Biochemist: Which surface does this nanobody cover on its target, a DUF4176 domain-containing protein from Coriobacteriales?

The target sequence: MITNLDWLPVGSVVGLEGGERPVMIAGVMVTDGETSQLWDYLGYPYPEGRQQAGDFFFNKPQINEIYHVGFMNSTACAFQAYVEDKTPEFEEDKAKHKGAK

The starting nanobody: QVQLQESGGGLVQAGGSLRLSCVASGRSISNYAVVWFRQAPGKERKFVAAIYGRGTLYAESVKGRFTISRDNAKNTVHLQMNSLKPEDTAVYYCHSVLYEDGDDYWGKGTQVTVSS

Structure prediction before any mutation:
Amino acid sequence: MITNLDWLPVGSVVGLEGGERPVMIAGVMVTDGETSQLWDYLGYPYPEGRQQAGDFFFNKPQINEIYHVGFMNSTACAFQAYVEDKTPEFEEDKAKHKGAK
Amino acid sequence: QVQLQESGGGLVQAGGSLRLSCVASGRSISNYAVVWFRQAPGKERKFVAAIYGRGTLYAESVKGRFTISRDNAKNTVHLQMNSLKPEDTAVYYCHSVLYEDGDDYWGKGTQVTVSS
């Protein structure tokens, strides 16, 4: 369980605003290779996982429900600390790339 | 490069409290995840609690009784242990992990013994 993080861990399952199906978070601080746009999360449909046309890129405000917080061990906690440390730089980069699509 | 030293262990009666400290030297651990593990004789090390960034995580067996906190000015992480039970008897180890370098450091451990 995670009580006060800005970032959900990989393996979390969430509901998105306007979406009908749960999405499993599979990546954080990601780039959409087609658009070069930066996103908070990459996800896949739950429970099927990655499908041929199922990549979901989304940002934190689009999450309207958390069904499951992903598994955390020491390595995952260290990654979360790293992500927290890099958040200011990521948000700056994200703002720059928003208009460059 | 980082050395970790645990302190605050001891003998306490069931229902009592102890406060463990993990003090780091060599470099700041403010960006590290710091995780407490415990190991009872003849058993594997088990996760107790972690602090990483502003996040905390607790094993179910200690949730509501233990609190992890960090004092970056003193390069120290604390584990406040309340309502102690004999099952909490173990050597408690501090583990500090930095994602970027892949480095991890362990303390030497501090004994906690909870008597009935």

Structural biologist: Mainly a helical stretch from target Ser74 to Lys86, plus Asp6 and Met72 in loops. Numbering is sequential along each chain, not an antibody scheme. The structures, and whether each swap helps or hurts binding, are computed predictions that no measurement confirms.

Biochemist: In the binder's CDR1, Val35 rests against target Ser74. What does Val35Phe do?

Structural biologist: It is predicted to improve binding and becomes the current lead. The larger ring reaches target Cys77 as well as Ser74, which may explain the gain, although binder Arg54 loses its salt bridge to target Glu84.

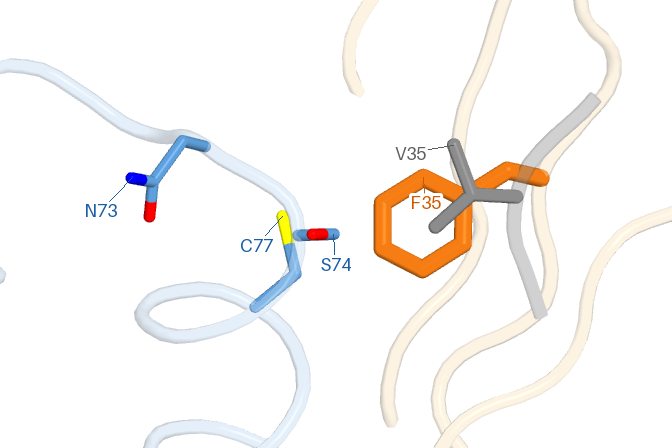
Val35Phe beside target Ser74 and Cys77, with the old side chain gray, the new one orange and target residues blue. Dashes in these pictures mark polar contacts in a single prediction; the text follows the consensus of the predictions, so the two can differ.

Biochemist: And Leu57Glu/Tyr99Phe? Leu57 in CDR2 touches target Met72, and Tyr99 in CDR3 lies against target Ala78, Phe79 and Tyr82.

Structural biologist: That design ranks far worse, with no reliable placement on the target. A charge beside methionine could be costly, as could losing the hydroxyl. Neither swap is kept.

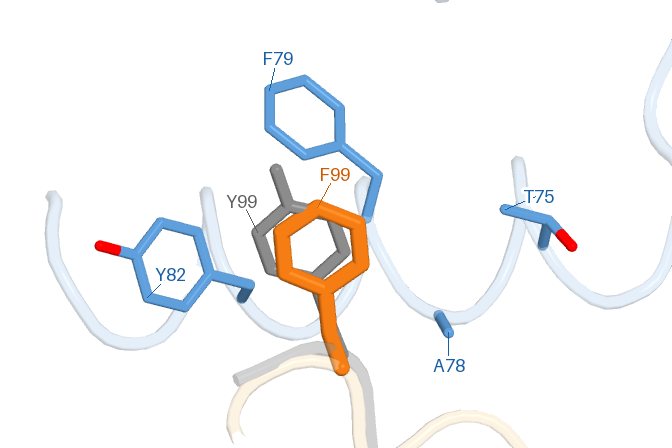
Tyr99Phe with target Ala78, Phe79 and Tyr82.

Biochemist: In CDR2, Arg54 forms a salt bridge with target Asp6 and a backbone hydrogen bond to Glu84, while Gly55 has no steady partner. What about Arg54Ser/Gly55Lys?

Structural biologist: Predicted affinity is higher, and both swaps join the current lead. Ser54 keeps the backbone bond and adds another hydrogen bond to Glu84, while Lys55 packs against Asp6 and takes over the salt bridge. Giving each acidic residue its own partner plausibly outweighs the lost bridge between binder Glu100 and target Lys86.

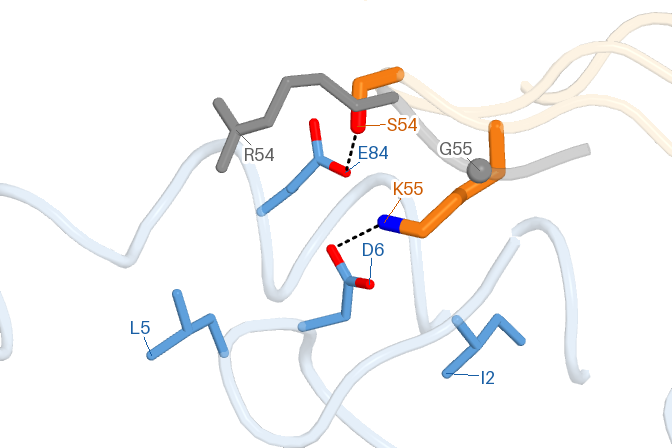
Arg54Ser/Gly55Lys with target Asp6 and Glu84.

Biochemist: Tyr52, also in CDR2, sits against target Met72, Cys77 and Gln80. How does Tyr52Asp fare?

Structural biologist: It brings a large predicted loss and no trustworthy pose. A short, charged side chain probably cannot replace a ring on this partly hydrophobic patch, so Tyr52 stays.

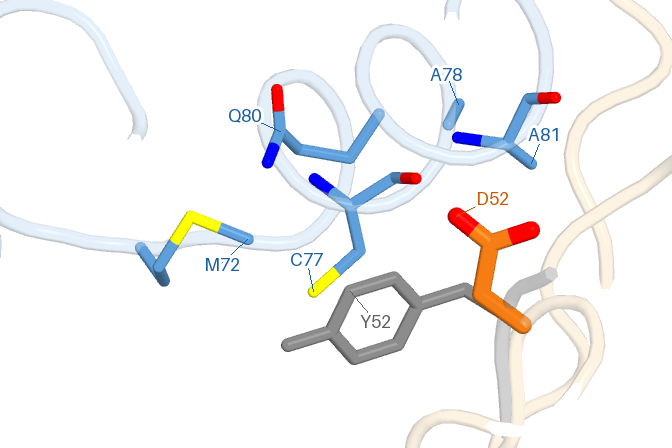
Tyr52Asp laid onto the earlier pose, near target Met72, Cys77 and Gln80.

Biochemist: Take Phe35Gly/Leu57Arg. Phe35 covers target Ser74 and Cys77, and Leu57 now only grazes Met72 and Cys77.

Structural biologist: The pair is predicted to bind far more weakly and is dropped. Its position on the target is uncertain. Glycine may leave a cavity, and arginine may put charge against a nonpolar surface.

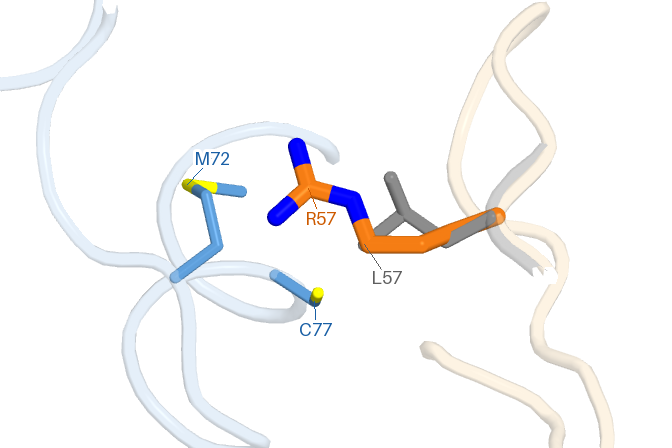
Leu57Arg laid onto the earlier pose, near target Met72 and Cys77.

Biochemist: What of Tyr52Phe/Tyr99Ile, changing the rings on target Met72, Cys77 and Gln80 and on Ala78, Phe79 and Tyr82?

Structural biologist: It ranks far below the current lead, with no dependable complex. Both hydroxyls go, and isoleucine lacks a flat aromatic face; either change could matter.

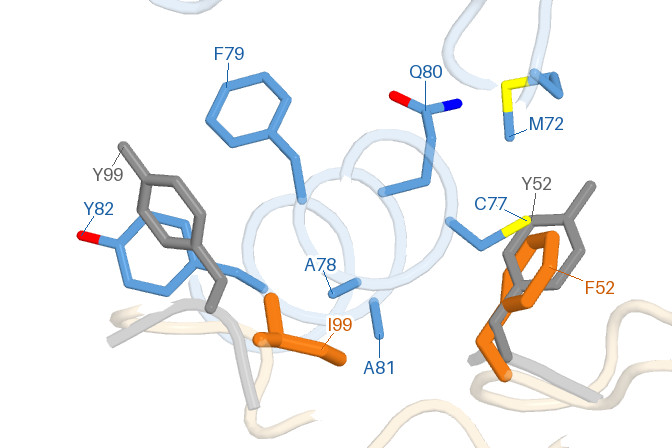
Tyr52Phe/Tyr99Ile laid onto the earlier pose, with target Met72, Cys77, Phe79 and Tyr82.

Biochemist: And Tyr52Trp alone, at that same Met72, Cys77 and Gln80 patch?

Structural biologist: It is predicted to impair binding severely, and no convincing pose emerges. Aromatic character is apparently not enough, and the bulkier indole may not fit. Tyrosine remains.

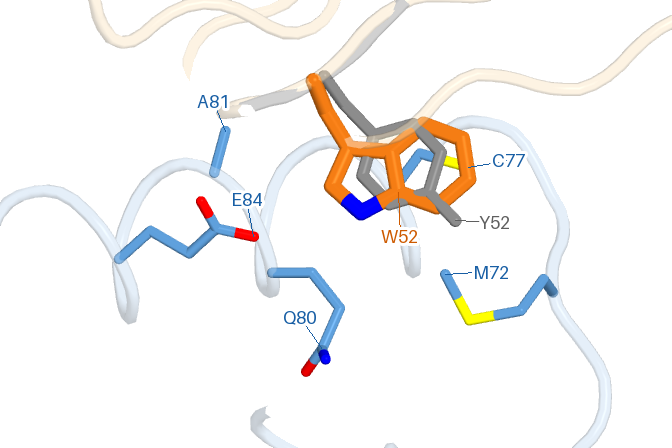
Tyr52Trp with target Met72, Cys77 and Gln80.

Biochemist: Neighboring Gly53 just brushes target Ala81 and Glu84. What happens with Gly53Arg?

Structural biologist: Predicted affinity is far lower, so glycine stays. The binding geometry is unresolved. Despite the acid nearby, the loop may lack room for a side chain or need glycine's backbone freedom.

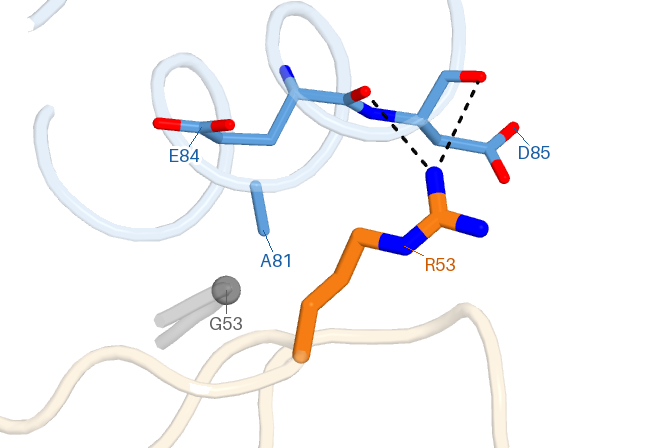
Gly53Arg near target Ala81, Glu84 and Asp85.

Biochemist: How about Tyr52Lys/Tyr99Asp, replacing the tyrosines centered on target Cys77 and Phe79?

Structural biologist: This design ranks far worse and cannot be placed with confidence. It probably trades broad ring packing for charges that are costly to bury. The current lead is unchanged.

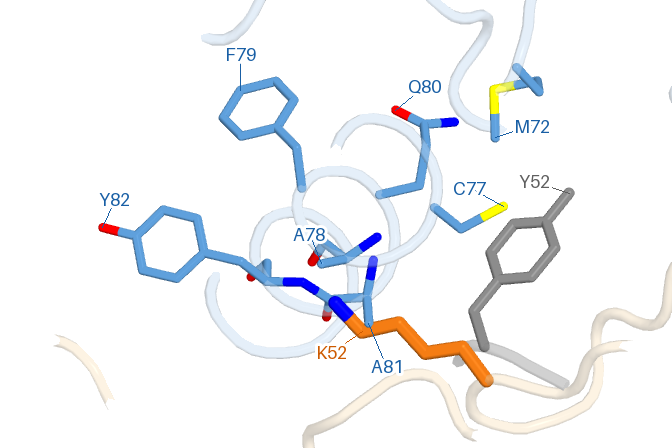
Tyr52Lys/Tyr99Asp laid onto the earlier pose, with target Met72, Cys77, Phe79 and Tyr82.

Biochemist: Phe35 contacts target Ser74 and Cys77, and Glu100 in CDR3 leans on target Tyr82. What does Phe35Asn/Glu100Tyr give?

Structural biologist: A large predicted loss, so neither carries forward. There is no reliable pose to inspect. Asparagine may pack poorly at 35, while tyrosine removes a negative charge near target Lys86.

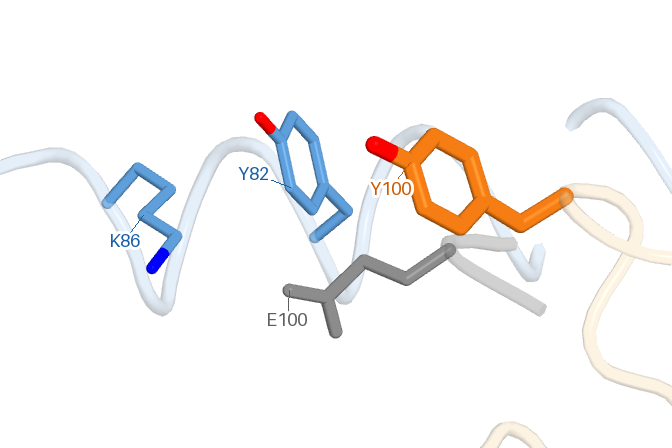
Glu100Tyr laid onto the earlier pose, beside target Tyr82 and Lys86.

Biochemist: Consider Tyr52Phe/Lys55Ala, with Tyr52 on target Met72, Cys77 and Gln80, and Lys55 paired with Asp6.

Structural biologist: It is predicted to bind more weakly and is set aside. Phe52 keeps the same partners, but Ala55 touches target Leu5 instead of Asp6. Binder Ser54 and Thr56 gain hydrogen bonds to target Asn4 and Thr3, respectively. These seemingly fail to offset the missing salt bridge, the missing hydroxyl, or both.

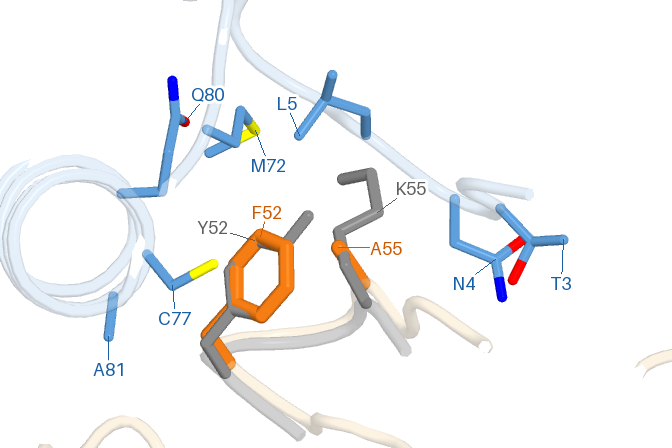
Tyr52Phe/Lys55Ala with target Thr3, Asn4, Leu5, Met72 and Cys77.

Biochemist: And Phe35Val/Leu98Gln? Phe35 lies on target Ser74 and Cys77, while Leu98 in CDR3 hardly reaches Ala78.

Structural biologist: That is a large predicted gain, and it becomes the current lead. Val35 touches only Ser74, and Gln98 still just skims Ala78. Elsewhere, binder Leu57 settles against target Met72, and binder His95 hydrogen-bonds to Ser74. Since phenylalanine outranked valine earlier, Gln98 or the combination may be responsible, but the contacts at the swapped positions do not explain it.

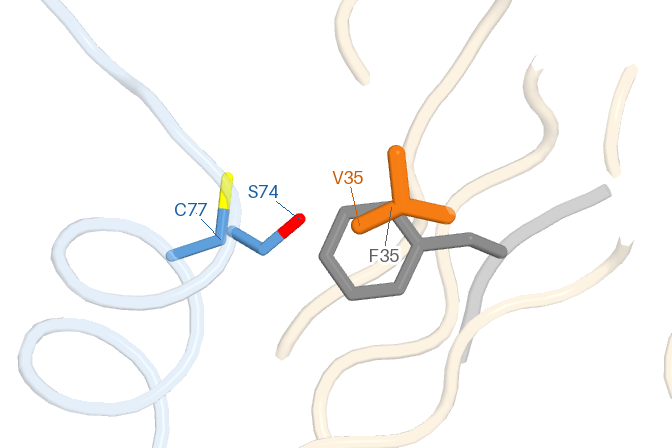
Phe35Val with target Ser74 and Cys77.

Biochemist: Ala33 in CDR1 nestles against target Cys77 and Ala78. What about Ala33Val?

Structural biologist: It ranks far worse, with no credible pose, so alanine stays. The fit against the helix is probably too close for a branched side chain.

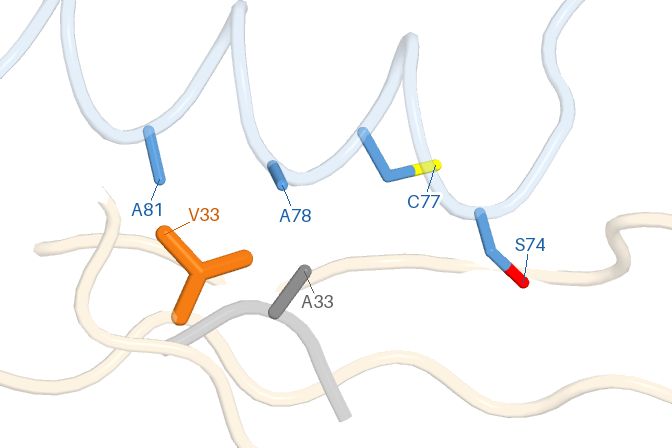
Ala33Val with target Ser74, Cys77, Ala78 and Ala81.

Biochemist: Ser54 bonds to target Glu84 through both backbone and side chain. How does Ser54Val do?

Structural biologist: Predicted affinity is much lower, and serine is kept. Valine retains only the backbone bond. Its size is similar, which points to the hydroxyl as the useful feature.

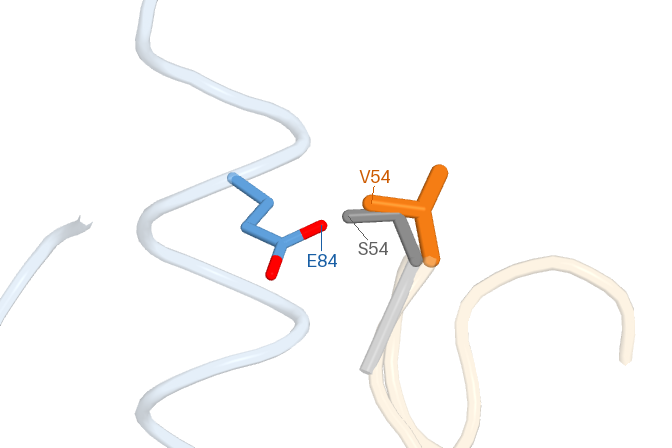
Ser54Val beside target Glu84.

Biochemist: What about Ser54Arg/Val97Leu, changing that Glu84 partner and a CDR3 valine that rests on target Ala78?

Structural biologist: The design is predicted to bind far more weakly and is not adopted. Arg54 keeps only the backbone bond. Leu97 spreads over target Ser74, Thr75 and Ala78, and binder Tyr52 gains contact with target Ala81. The lost serine bond could again be responsible, though leucine may also crowd the helix.

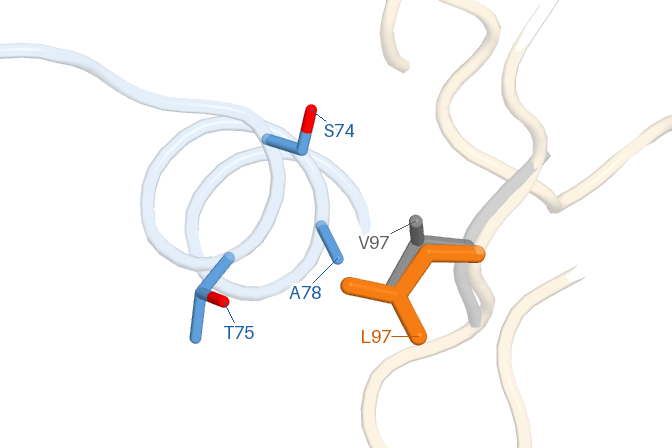
Val97Leu with target Ser74, Thr75 and Ala78.

Biochemist: And Asn31Val/Tyr52Phe? Asn31 in CDR1 grazes target Ala81, and Tyr52 covers Met72, Cys77 and Gln80.

Structural biologist: It ranks worse than the current lead. Both replacements keep the same partners, so the contacts offer no explanation. Every design with Phe52 ranks lower, hinting that the hydroxyl matters, but that swap never appears alone.

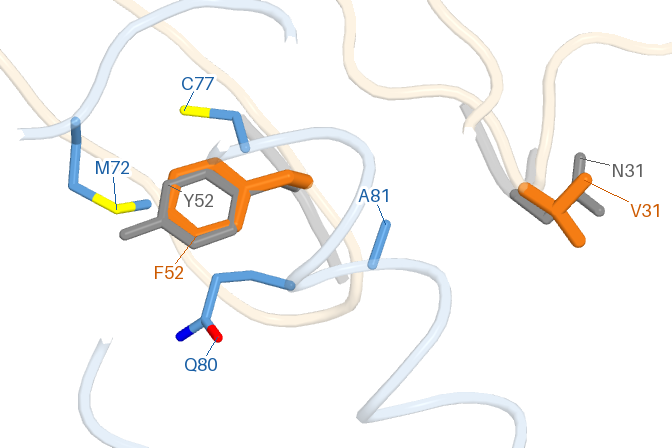
Asn31Val/Tyr52Phe with target Met72, Cys77, Gln80 and Ala81.

Biochemist: Which design comes out best overall?

Structural biologist: The one carrying Arg54Ser/Gly55Lys/Leu98Gln, with position 35 back to valine. It ranks far better than the start, and its interface is confidently predicted.

Its sequence: QVQLQESGGGLVQAGGSLRLSCVASGRSISNYAVVWFRQAPGKERKFVAAIYGSKTLYAESVKGRFTISRDNAKNTVHLQMNSLKPEDTAVYYCHSVQYEDGDDYWGKGTQVTVSS

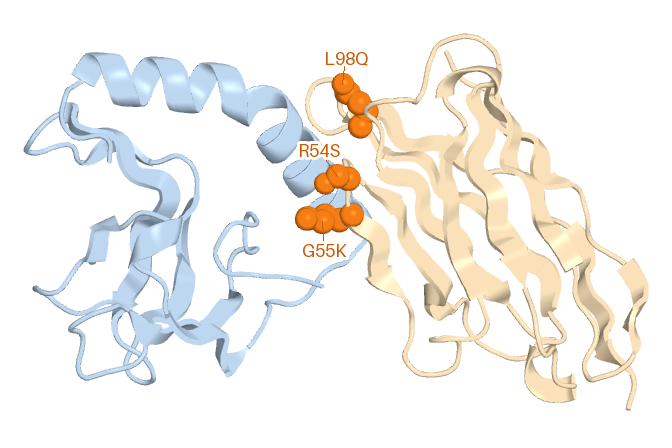
The whole final complex, with the target pale blue, the binder pale orange and side chains that differ from the start as orange spheres.

Biochemist: So what does this target want from a binder?

Structural biologist: The predictions favor close packing along its helix: a small Ala33 against target Cys77 and Ala78, Val35 and hydrogen-bonding His95 at target Ser74, and Val97 on Ala78. Binder Tyr52 and Leu57 cover target Met72, while binder Tyr99 spans Ala78, Phe79 and Tyr82.

Around that core, they favor a serine hydroxyl at 54 for target Glu84, a lysine at 55 for target Asp6, and a glutamate at 100, which pairs with target Lys86 in the final design. Gln98 belongs to the best combination, though its role is unclear.

They argue against extra bulk at 33 or 53, replacing Tyr52, and losing the hydroxyl at 54. Charges at 57 or 99 and glycine or asparagine at 35 also look unfavorable, although that evidence comes only from paired swaps.